# Designing a minibinder against FabZ

The target is 3-hydroxyacyl-[acyl-carrier-protein] dehydratase FabZ from an Armatimonadota bacterium.

Target sequence: MIDIEQIRDTIPHRYPFLLIDRILEIKEDGTQIVGMKNITANEKILQGHLPGQAVFPGALLVEHMAQVGCYLLMTKPEAKGKLAYFAAIDGVRFKRSAVPGDTLITTVTLIGGRRGIWKIKAETQVEGELVCRGDLTCALVDY

Starting binder: SKMEKIEEIFEEAAKEYVKQDNEMPIIASLVFNNLRLLFKSVQKDDDDDDIESPEQIIQEEIDIVAMFDPELAQRKKDAVQ

This is the structural model for those sequences.
């Protein structure tokens, strides 16, 4: 289990757009990561999303999934001195709302990669039910 | 087109942050790029079963940008019209 301090050391995201609380697992072969985010009643991000509704925005579900995928790629030796930058997002589906009190469990699977370009499949669940999924293409770039 | 204008606004914002020599440019570049990619995706691929429509995603993106830069969010809002 990887805590918030190690997450901050690995990816550049910061408040209010650091959307991972923990990394629960990384497969030994480096092909899959499981990340977690709690959604709380005290989220600043919810103040801007449809006043009067306490629903975590779908656009931020996708950003959360992207950050979990970014973490996996940033652990690879090829990522040293580089930044994970997304080139495509496709096949996004929004199946259920996520609300305060929910814990997002996000699995990102590496489905292909060559020459610094990786394709990943991301899926977010709450209590075992699908909330959001998408396909993302990421490149490692110098910065 | 509206799509081209929206994409230009995100790209211009990333360039503006880099010019300002402050601590936020990398976060803005990453987040706004992903918002752009999502916007393009939902405009092309709308599923009736999805609980969020492309219009809801656009509004969410405006609200997210406004947390960083209210003036840029207003430009995006105007461009969507």
């Amino acid at each position: 289990m990887i805590d918030i301090e190690q997450i901050r050391d690995t990816i550049p995201h910061r408040y209010p757009f650091l959307l991972i609380d923990r990394i629960l697992e990384i497969k030994e072969d480096g092909t899959q990561i499981v990340g977690m985010k709690n959604i709380t009643a005290n989220e600043k991000i919810l103040q801007g999303h449809l006043p009067g509704q306490a629903v975590f925005p779908g656009a931020l579900l996708v950003e959360h999934m992207a950050q979990v995928g970014c973490y996996l790629l940033m652990t690879k030796p090829e990522a040293k001195g580089k930044l994970a930058y997304f080139a495509a997002i496709d096949g996004v589906r929004f199946k259920r709302s996520a609300v305060p009190g929910d814990t997002l469990i996000t699995t990102v699977t590496l489905i292909g990669g060559r020459r610094g370009i990786w394709k990943i499949k991301a899926e977010t669940q709450v209590e075992g039910e699908l909330v959001c999924r998408g396909d993302l293409t990421c490149a490692l770039v110098d910065y | 087109s509206k799509m081209e204008k929206i994409e230009e606004i995100f790209e211009e914002a990333a360039k503006e942050y880099v010019k300002q020599d402050n601590e936020m440019p990398i976060i803005a570049s990453l987040v706004f790029n992903n918002l752009r990619l999502l916007f393009k995706s939902v405009q092309k691929d709308d599923d009736d079963d999805d609980i969020e429509s492309p219009e809801q995603i656009i509004q969410e993106e405006i609200d997210i940008v406004a947390m960083f830069d209210p003036e840029l969010a207003q430009r995006k809002k105007d461009a969507v019209q």

Every structure and outcome here is a computed prediction, and no binding has been measured.

## Candidate 1

Q: Would changing binder leucine 35 to phenylalanine, in helix 2, tighten or loosen the grip on the target?

A: Loosen it, the prediction says. Leu35 only grazes target Ala59, while the ring rests against both Ala59 and Leu60, and binder Met24 and Ile27 pick up contacts too. The added contact does not explain the loss. The starting design remains the baseline, the best so far.

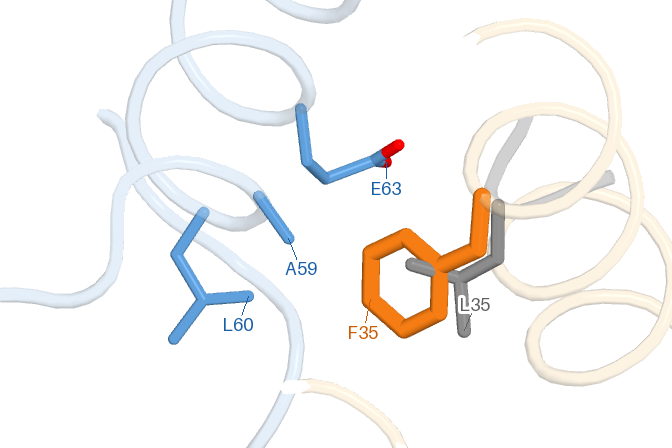
Leucine 35 to phenylalanine, with the old side chain gray, the new one orange, and target Ala59, Leu60 and Glu63 blue. Dashes in these pictures mark polar contacts in a single prediction; the text goes by what most predictions agree on, which may be fewer bonds.

## Candidate 2

Q: Say we change glutamate 52 to methionine, in the binder loop between helices 2 and 3. Gain, loss, or no real change in binding?

A: A predicted loss. Both side chains lie against target Phe94, but methionine merely touches target Gly58, where glutamate hydrogen-bonds to the backbone. It may offer too little in exchange for that bond. The baseline stands.

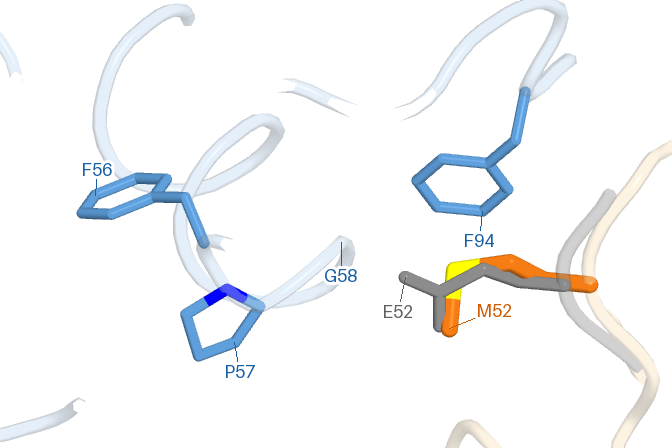
Glutamate 52 to methionine, beside target Phe56, Pro57, Gly58 and Phe94.

## Candidate 3

Q: Is changing isoleucine 64 to threonine, in binder helix 3, likely to gain or lose affinity?

A: Likely to lose it. Ile64 spans target Phe17 and Leu60, whereas the smaller, polar threonine keeps only Phe17. This greasy patch probably prefers a fully hydrophobic partner, and Ile64 stays.

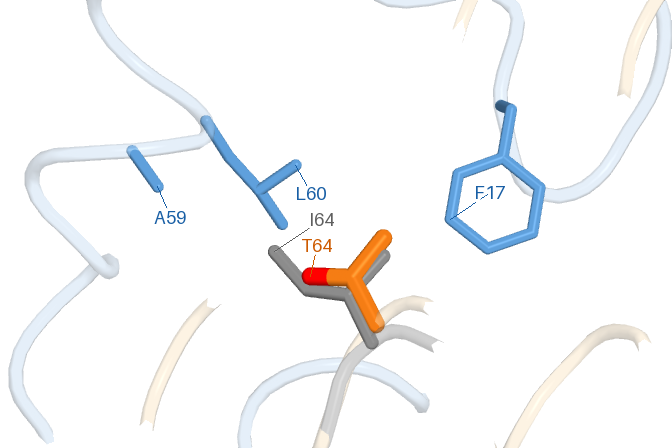
Isoleucine 64 to threonine, with target Phe17, Ala59 and Leu60.

## Candidate 4

Q: Would changing binder glutamate 52 to isoleucine and lysine 76 to valine tighten or loosen the grip?

A: Tighten it, by prediction. Ile52 gives up the hydrogen bond to target Gly58 but stays against Phe94, whose ring may suit a compact, branched hydrocarbon. Position 76, in helix 4, makes no lasting target contact either way. Elsewhere, binder Ile27 reaches target Pro12 and Phe17, and binder Ile64 reaches target Ile45, while binder Glu60 leaves target His49. Neither change can be credited alone, and both enter the baseline.

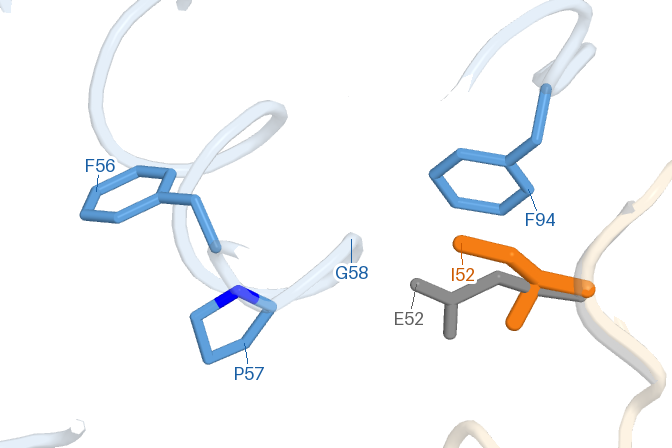
Glutamate 52 to isoleucine, beside target Phe56, Pro57, Gly58 and Phe94.

## Candidate 5

Q: Say we change valine 42 to methionine, in binder helix 2. Gain, loss, or no real change?

A: No real change is predicted. Val42 has no consistent target partner, and the longer methionine reaches target Phe94. Meanwhile binder Ile64 loses target Phe17. The baseline keeps valine.

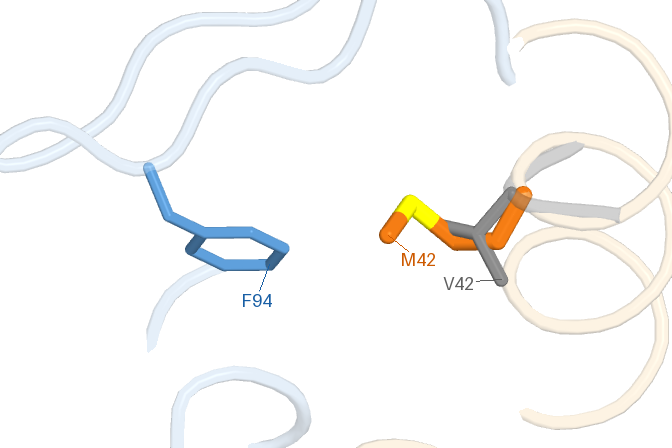
Valine 42 to methionine, near target Phe94.

## Candidate 6

Q: Is a binder with asparagine 34 changed to proline and isoleucine 51 to tryptophan likely to gain or lose affinity?

A: Likely to lose a great deal. In helix 2, Asn34 hydrogen-bonds to target Glu63 and leans on Phe86. Proline does neither, and it tends to disrupt helices.

In the loop, Ile51 pairs backbone to backbone with target Phe94 and lies along Phe94 through Ser97. Tryptophan loses that bond and instead touches target Arg93 through Lys95, Leu130 and Arg133. The binder shifts on the target, and its Ile27 leaves target Pro12, His13 and Arg14. Either change could be responsible, and neither is kept.

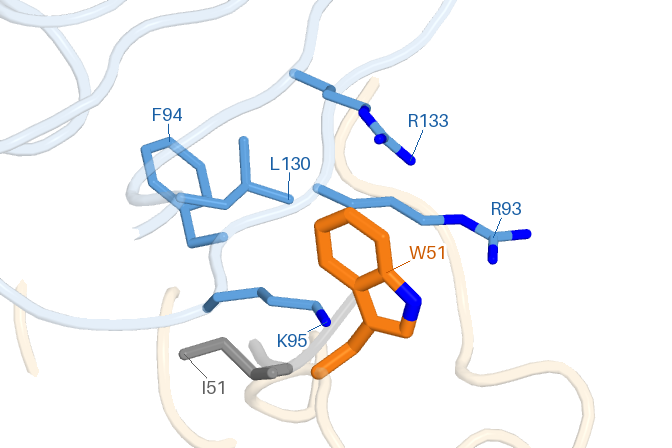
Isoleucine 51 to tryptophan, with the old binder laid onto the new pose, near target Arg93, Phe94, Lys95, Leu130 and Arg133.

## Candidate 7

Q: Would changing serine 41 to asparagine, in binder helix 2, tighten or loosen the grip?

A: Neither, likely. Serine hydrogen-bonds to the backbone of target Ile89. Asparagine bonds to the backbone of target Val92 instead, and touches Ile89, Asp90 and Val92. It looks like an even trade along this strand, and Ser41 stays.

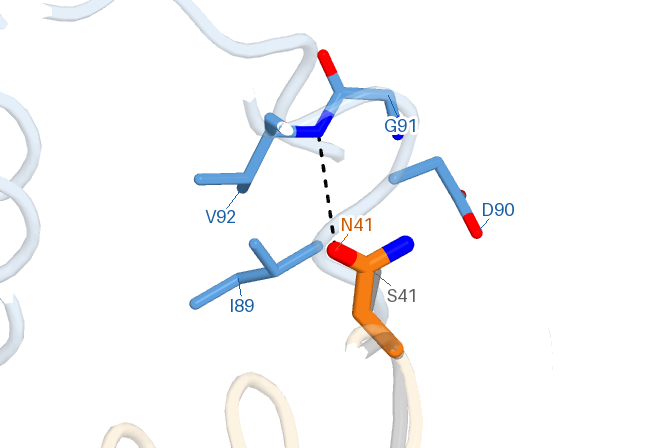
Serine 41 to asparagine, with target Ile89 through Val92.

## Candidate 8

Q: Say we change isoleucine 27 to serine, in binder helix 2. Gain, loss, or no real change?

A: A predicted gain. Isoleucine presses on target Pro12, His13, Arg14 and Phe17. Serine keeps His13 and hydrogen-bonds to the Arg14 backbone. Binder Glu23, Ile26 and Leu30 now meet target Arg14, Pro12 and His13 respectively, although binder Ile64 loses target Phe17. A small polar residue plausibly lets the helix settle against this target loop. Ser27 joins the baseline.

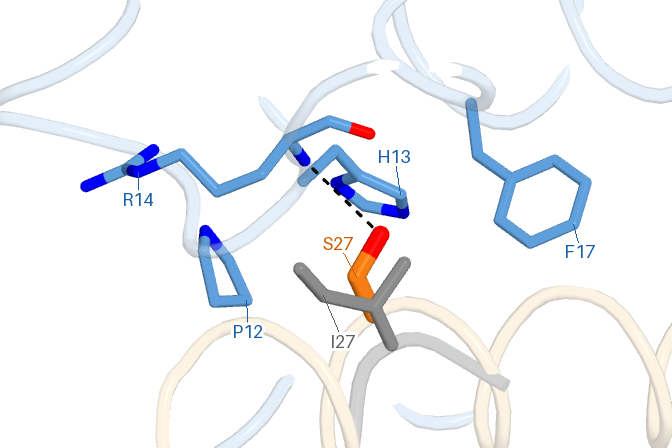
Isoleucine 27 to serine, with target Pro12, His13, Arg14 and Phe17.

## Candidate 9

Q: Is changing serine 27 to glycine and asparagine 33 to serine, both in binder helix 2, likely to gain or lose affinity?

A: Likely to lose it. Gly27 forfeits the bond to target Arg14 and only skims Pro12 and His13. Ser33 still bonds to target Tyr85 but lacks asparagine's bond to the Phe86 backbone. Either missing bond could matter, as could glycine's flexibility. Both changes are dropped.

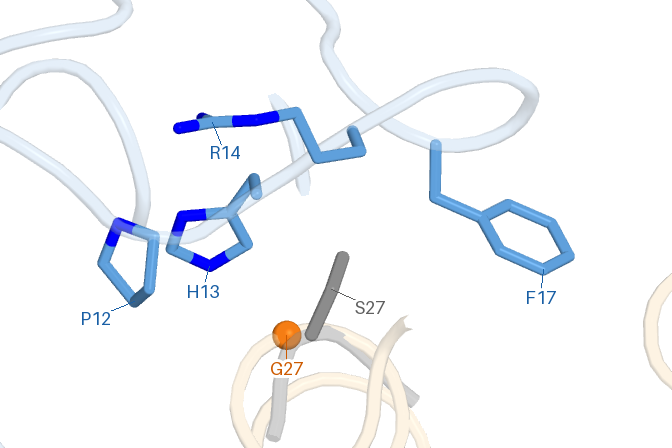
Serine 27 to glycine, with target Pro12, His13, Arg14 and Phe17.

## Candidate 10

Q: Would changing leucine 37 to alanine, in binder helix 2, tighten or loosen the grip?

A: Loosen it, in the model. Leucine covers the target strand from Phe86 through Ile89, while alanine's methyl reaches only Ile89. Lost hydrophobic burial is the probable cost, and Leu37 stays.

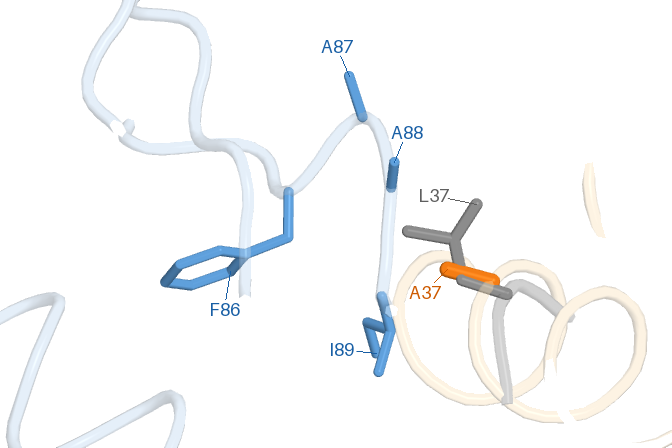
Leucine 37 to alanine, with target Phe86 through Ile89.

## Candidate 11

Q: Say we change glutamate 55 to lysine, in binder helix 3. Gain, loss, or no real change?

A: No real change is expected. Neither residue holds a contact with the target, which probably explains why reversing the charge matters so little. The baseline is unchanged.

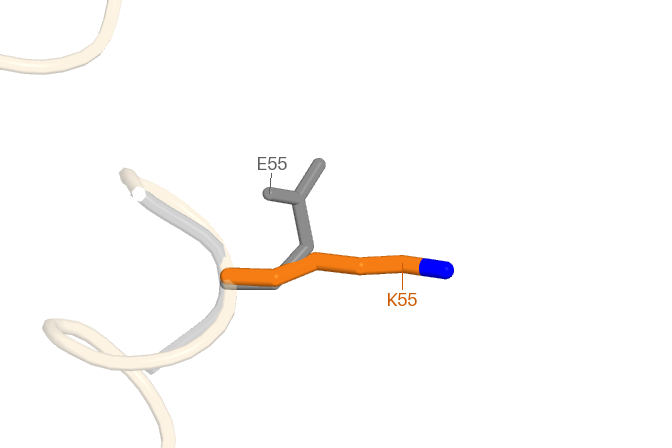
Glutamate 55 to lysine, with no target residue close enough to draw.

## Candidate 12

Q: Is changing binder leucine 35 to tyrosine and isoleucine 52 to phenylalanine likely to gain or lose affinity?

A: Likely to lose it. Like leucine, Tyr35 hardly engages the target, brushing Ala59 and Leu60. Phe52 keeps target Phe94 and adds Val55 and Gly58. The rings may fit awkwardly, but the contacts do not show why, or which change is responsible. Neither is kept.

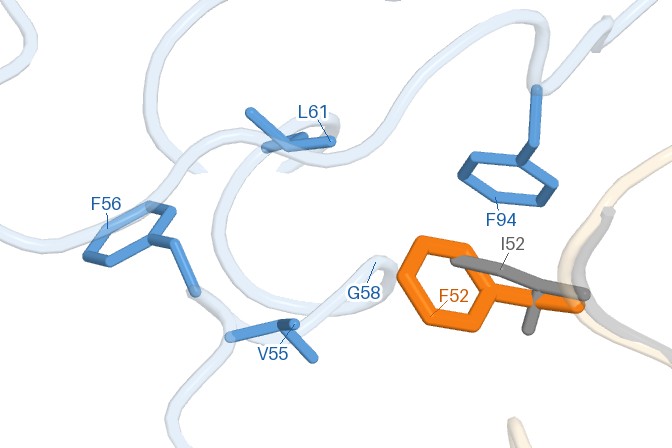
Isoleucine 52 to phenylalanine, with target Val55, Phe56, Gly58, Leu61 and Phe94.

## Candidate 13

Q: Would changing valine 18 to leucine, in binder helix 1, tighten or loosen the grip?

A: Tighten it, as computed. Valine grazes target Leu83, and leucine grazes Tyr85 as well, while binder Asp50 loses its salt bridge to target Arg93. These contacts hardly explain the gain, though leucine's greater preference for helices might contribute. Leu18 enters the baseline.

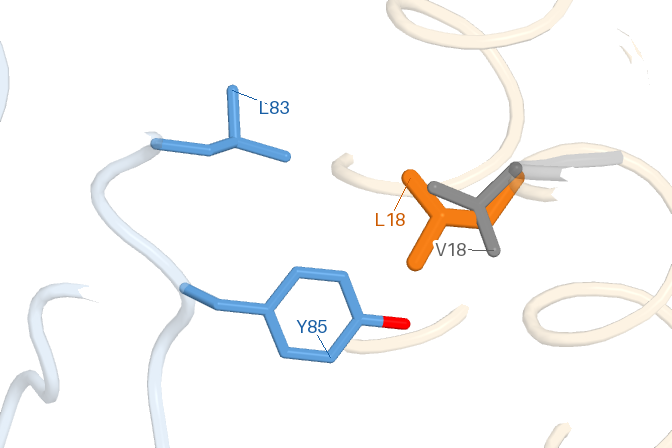
Valine 18 to leucine, near target Leu83 and Tyr85.

## Candidate 14

Q: Say we change aspartate 50 to asparagine, in the binder loop. Gain, loss, or no real change?

A: No real change is predicted. Both residues rest on target Arg93 and hydrogen-bond to the Phe94 backbone, so the charge appears dispensable here. Asp50 stays.

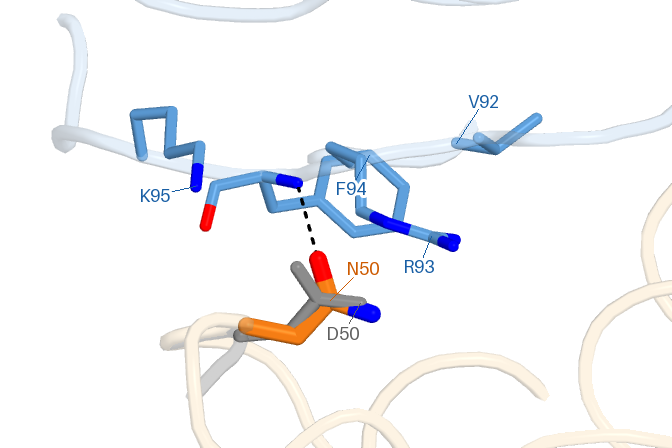
Aspartate 50 to asparagine, with target Val92 through Lys95.

## Candidate 15

Q: Is changing glutamate 61 to methionine, in binder helix 3, likely to gain or lose affinity?

A: Likely to lose it. Glutamate only skims target Ala59, and methionine has no persistent target contact. So small a difference leaves the loss unexplained. The baseline keeps Glu61.

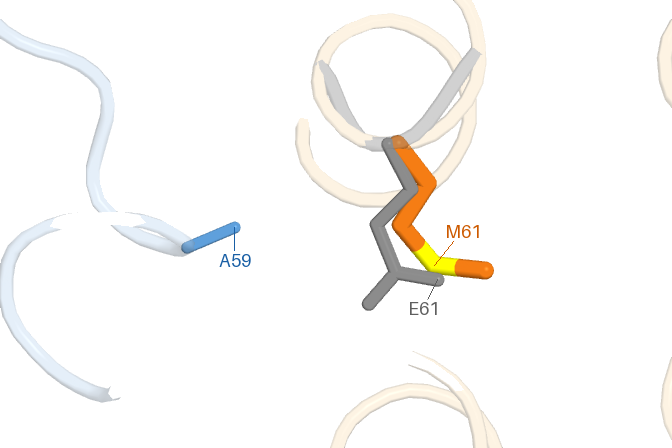
Glutamate 61 to methionine, near target Ala59.

## Candidate 16

Q: With Ser27 and Leu18 now in the binder, would changing valine 42 to methionine tighten or loosen the grip?

A: Neither, likely. Methionine again reaches target Phe94, which valine does not. Binder Ile51, Ile52 and Ile57 already lie against that residue, so more cover may add little. Val42 stays.

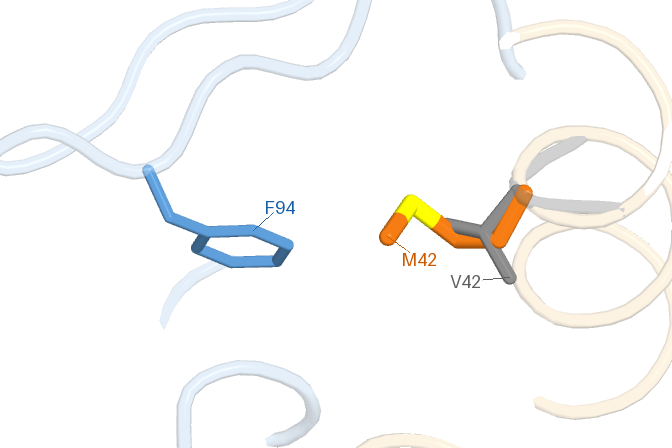
Valine 42 to methionine, beside target Phe94.

## Candidate 17

Q: Say we change aspartate 63 to proline, in binder helix 3. Gain, loss, or no real change?

A: A predicted loss. Both residues just brush target Ile45, so the cause probably lies within the binder. Proline lacks the backbone hydrogen that a helix uses for bonding, and it may distort helix 3. Asp63 stays.

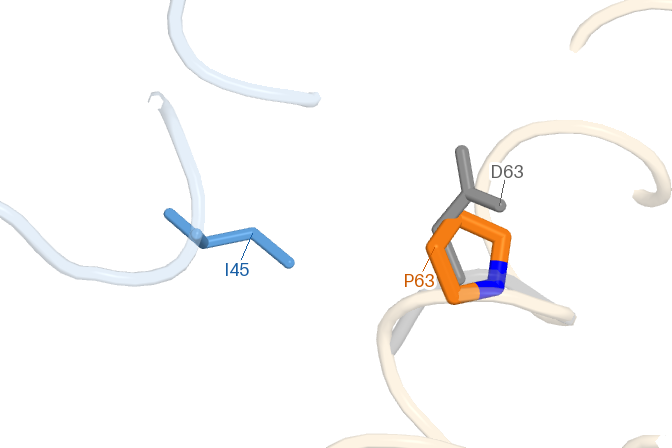
Aspartate 63 to proline, near target Ile45.

## Candidate 18

Q: Is changing binder serine 27 to proline likely to gain or lose affinity?

A: Likely to lose it. Proline still touches target His13 but cannot donate serine's hydrogen bond to the Arg14 backbone. Binder Glu23 also loses its salt bridge to Arg14, and binder Leu30 leaves target Pro12. Small size alone seems insufficient here, and Ser27 stays.

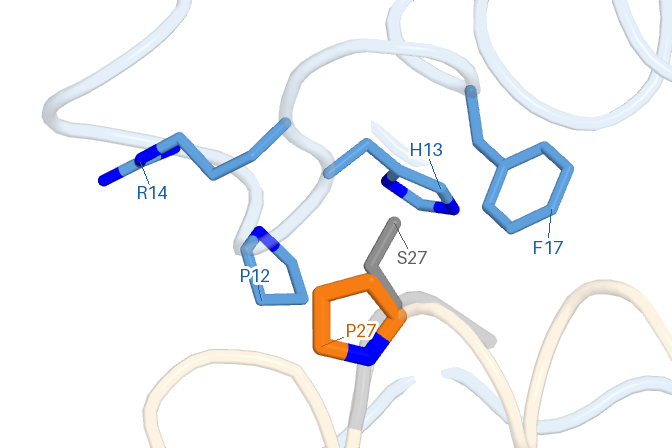
Serine 27 to proline, with target Pro12, His13, Arg14 and Phe17.

## The final design

The best design is candidate 13, which is predicted to bind far better than the start, with a confidently modelled interface. It carries valine 18 to leucine, isoleucine 27 to serine, glutamate 52 to isoleucine and lysine 76 to valine.

Final binder: SKMEKIEEIFEEAAKEYLKQDNEMPISASLVFNNLRLLFKSVQKDDDDDDIISPEQIIQEEIDIVAMFDPELAQRVKDAVQ

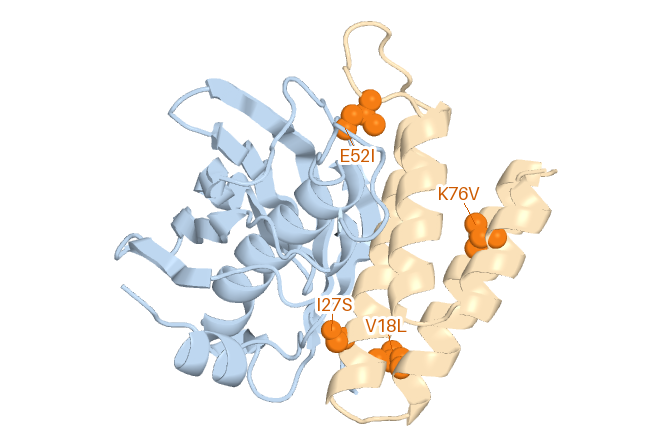
The final complex, with the target pale blue, the binder pale orange and side chains that differ from the start as orange spheres.

## What this target wants

Along binder helix 2, the predictions favor a small hydrogen-bond donor, serine, at 27 for the backbone of target Arg14, and a sizeable hydrophobic residue, leucine, at 37 over target Phe86 through Ile89. The favored design also keeps Asn33 and Asn34, bonded to target Phe86 and Glu63 respectively, though neither is tested alone.

In the binder loop, they favor Ile51 paired with the backbone of target Phe94 and Ile52 against the same residue, again on evidence that includes paired changes. In helix 3, they favor hydrophobic Ile64 against target Leu60. Binder Leu18 and Glu61 are preferred for reasons the contacts leave open.

The predictions argue against proline in the interface helices, trimming binder Leu37 or Ile64, methionine at 52, and aromatic rings at 35 and possibly at 51 and 52. The changes tried at binder positions 41, 42, 50 and 55 make little difference, and extra contact alone does not reliably improve predicted binding.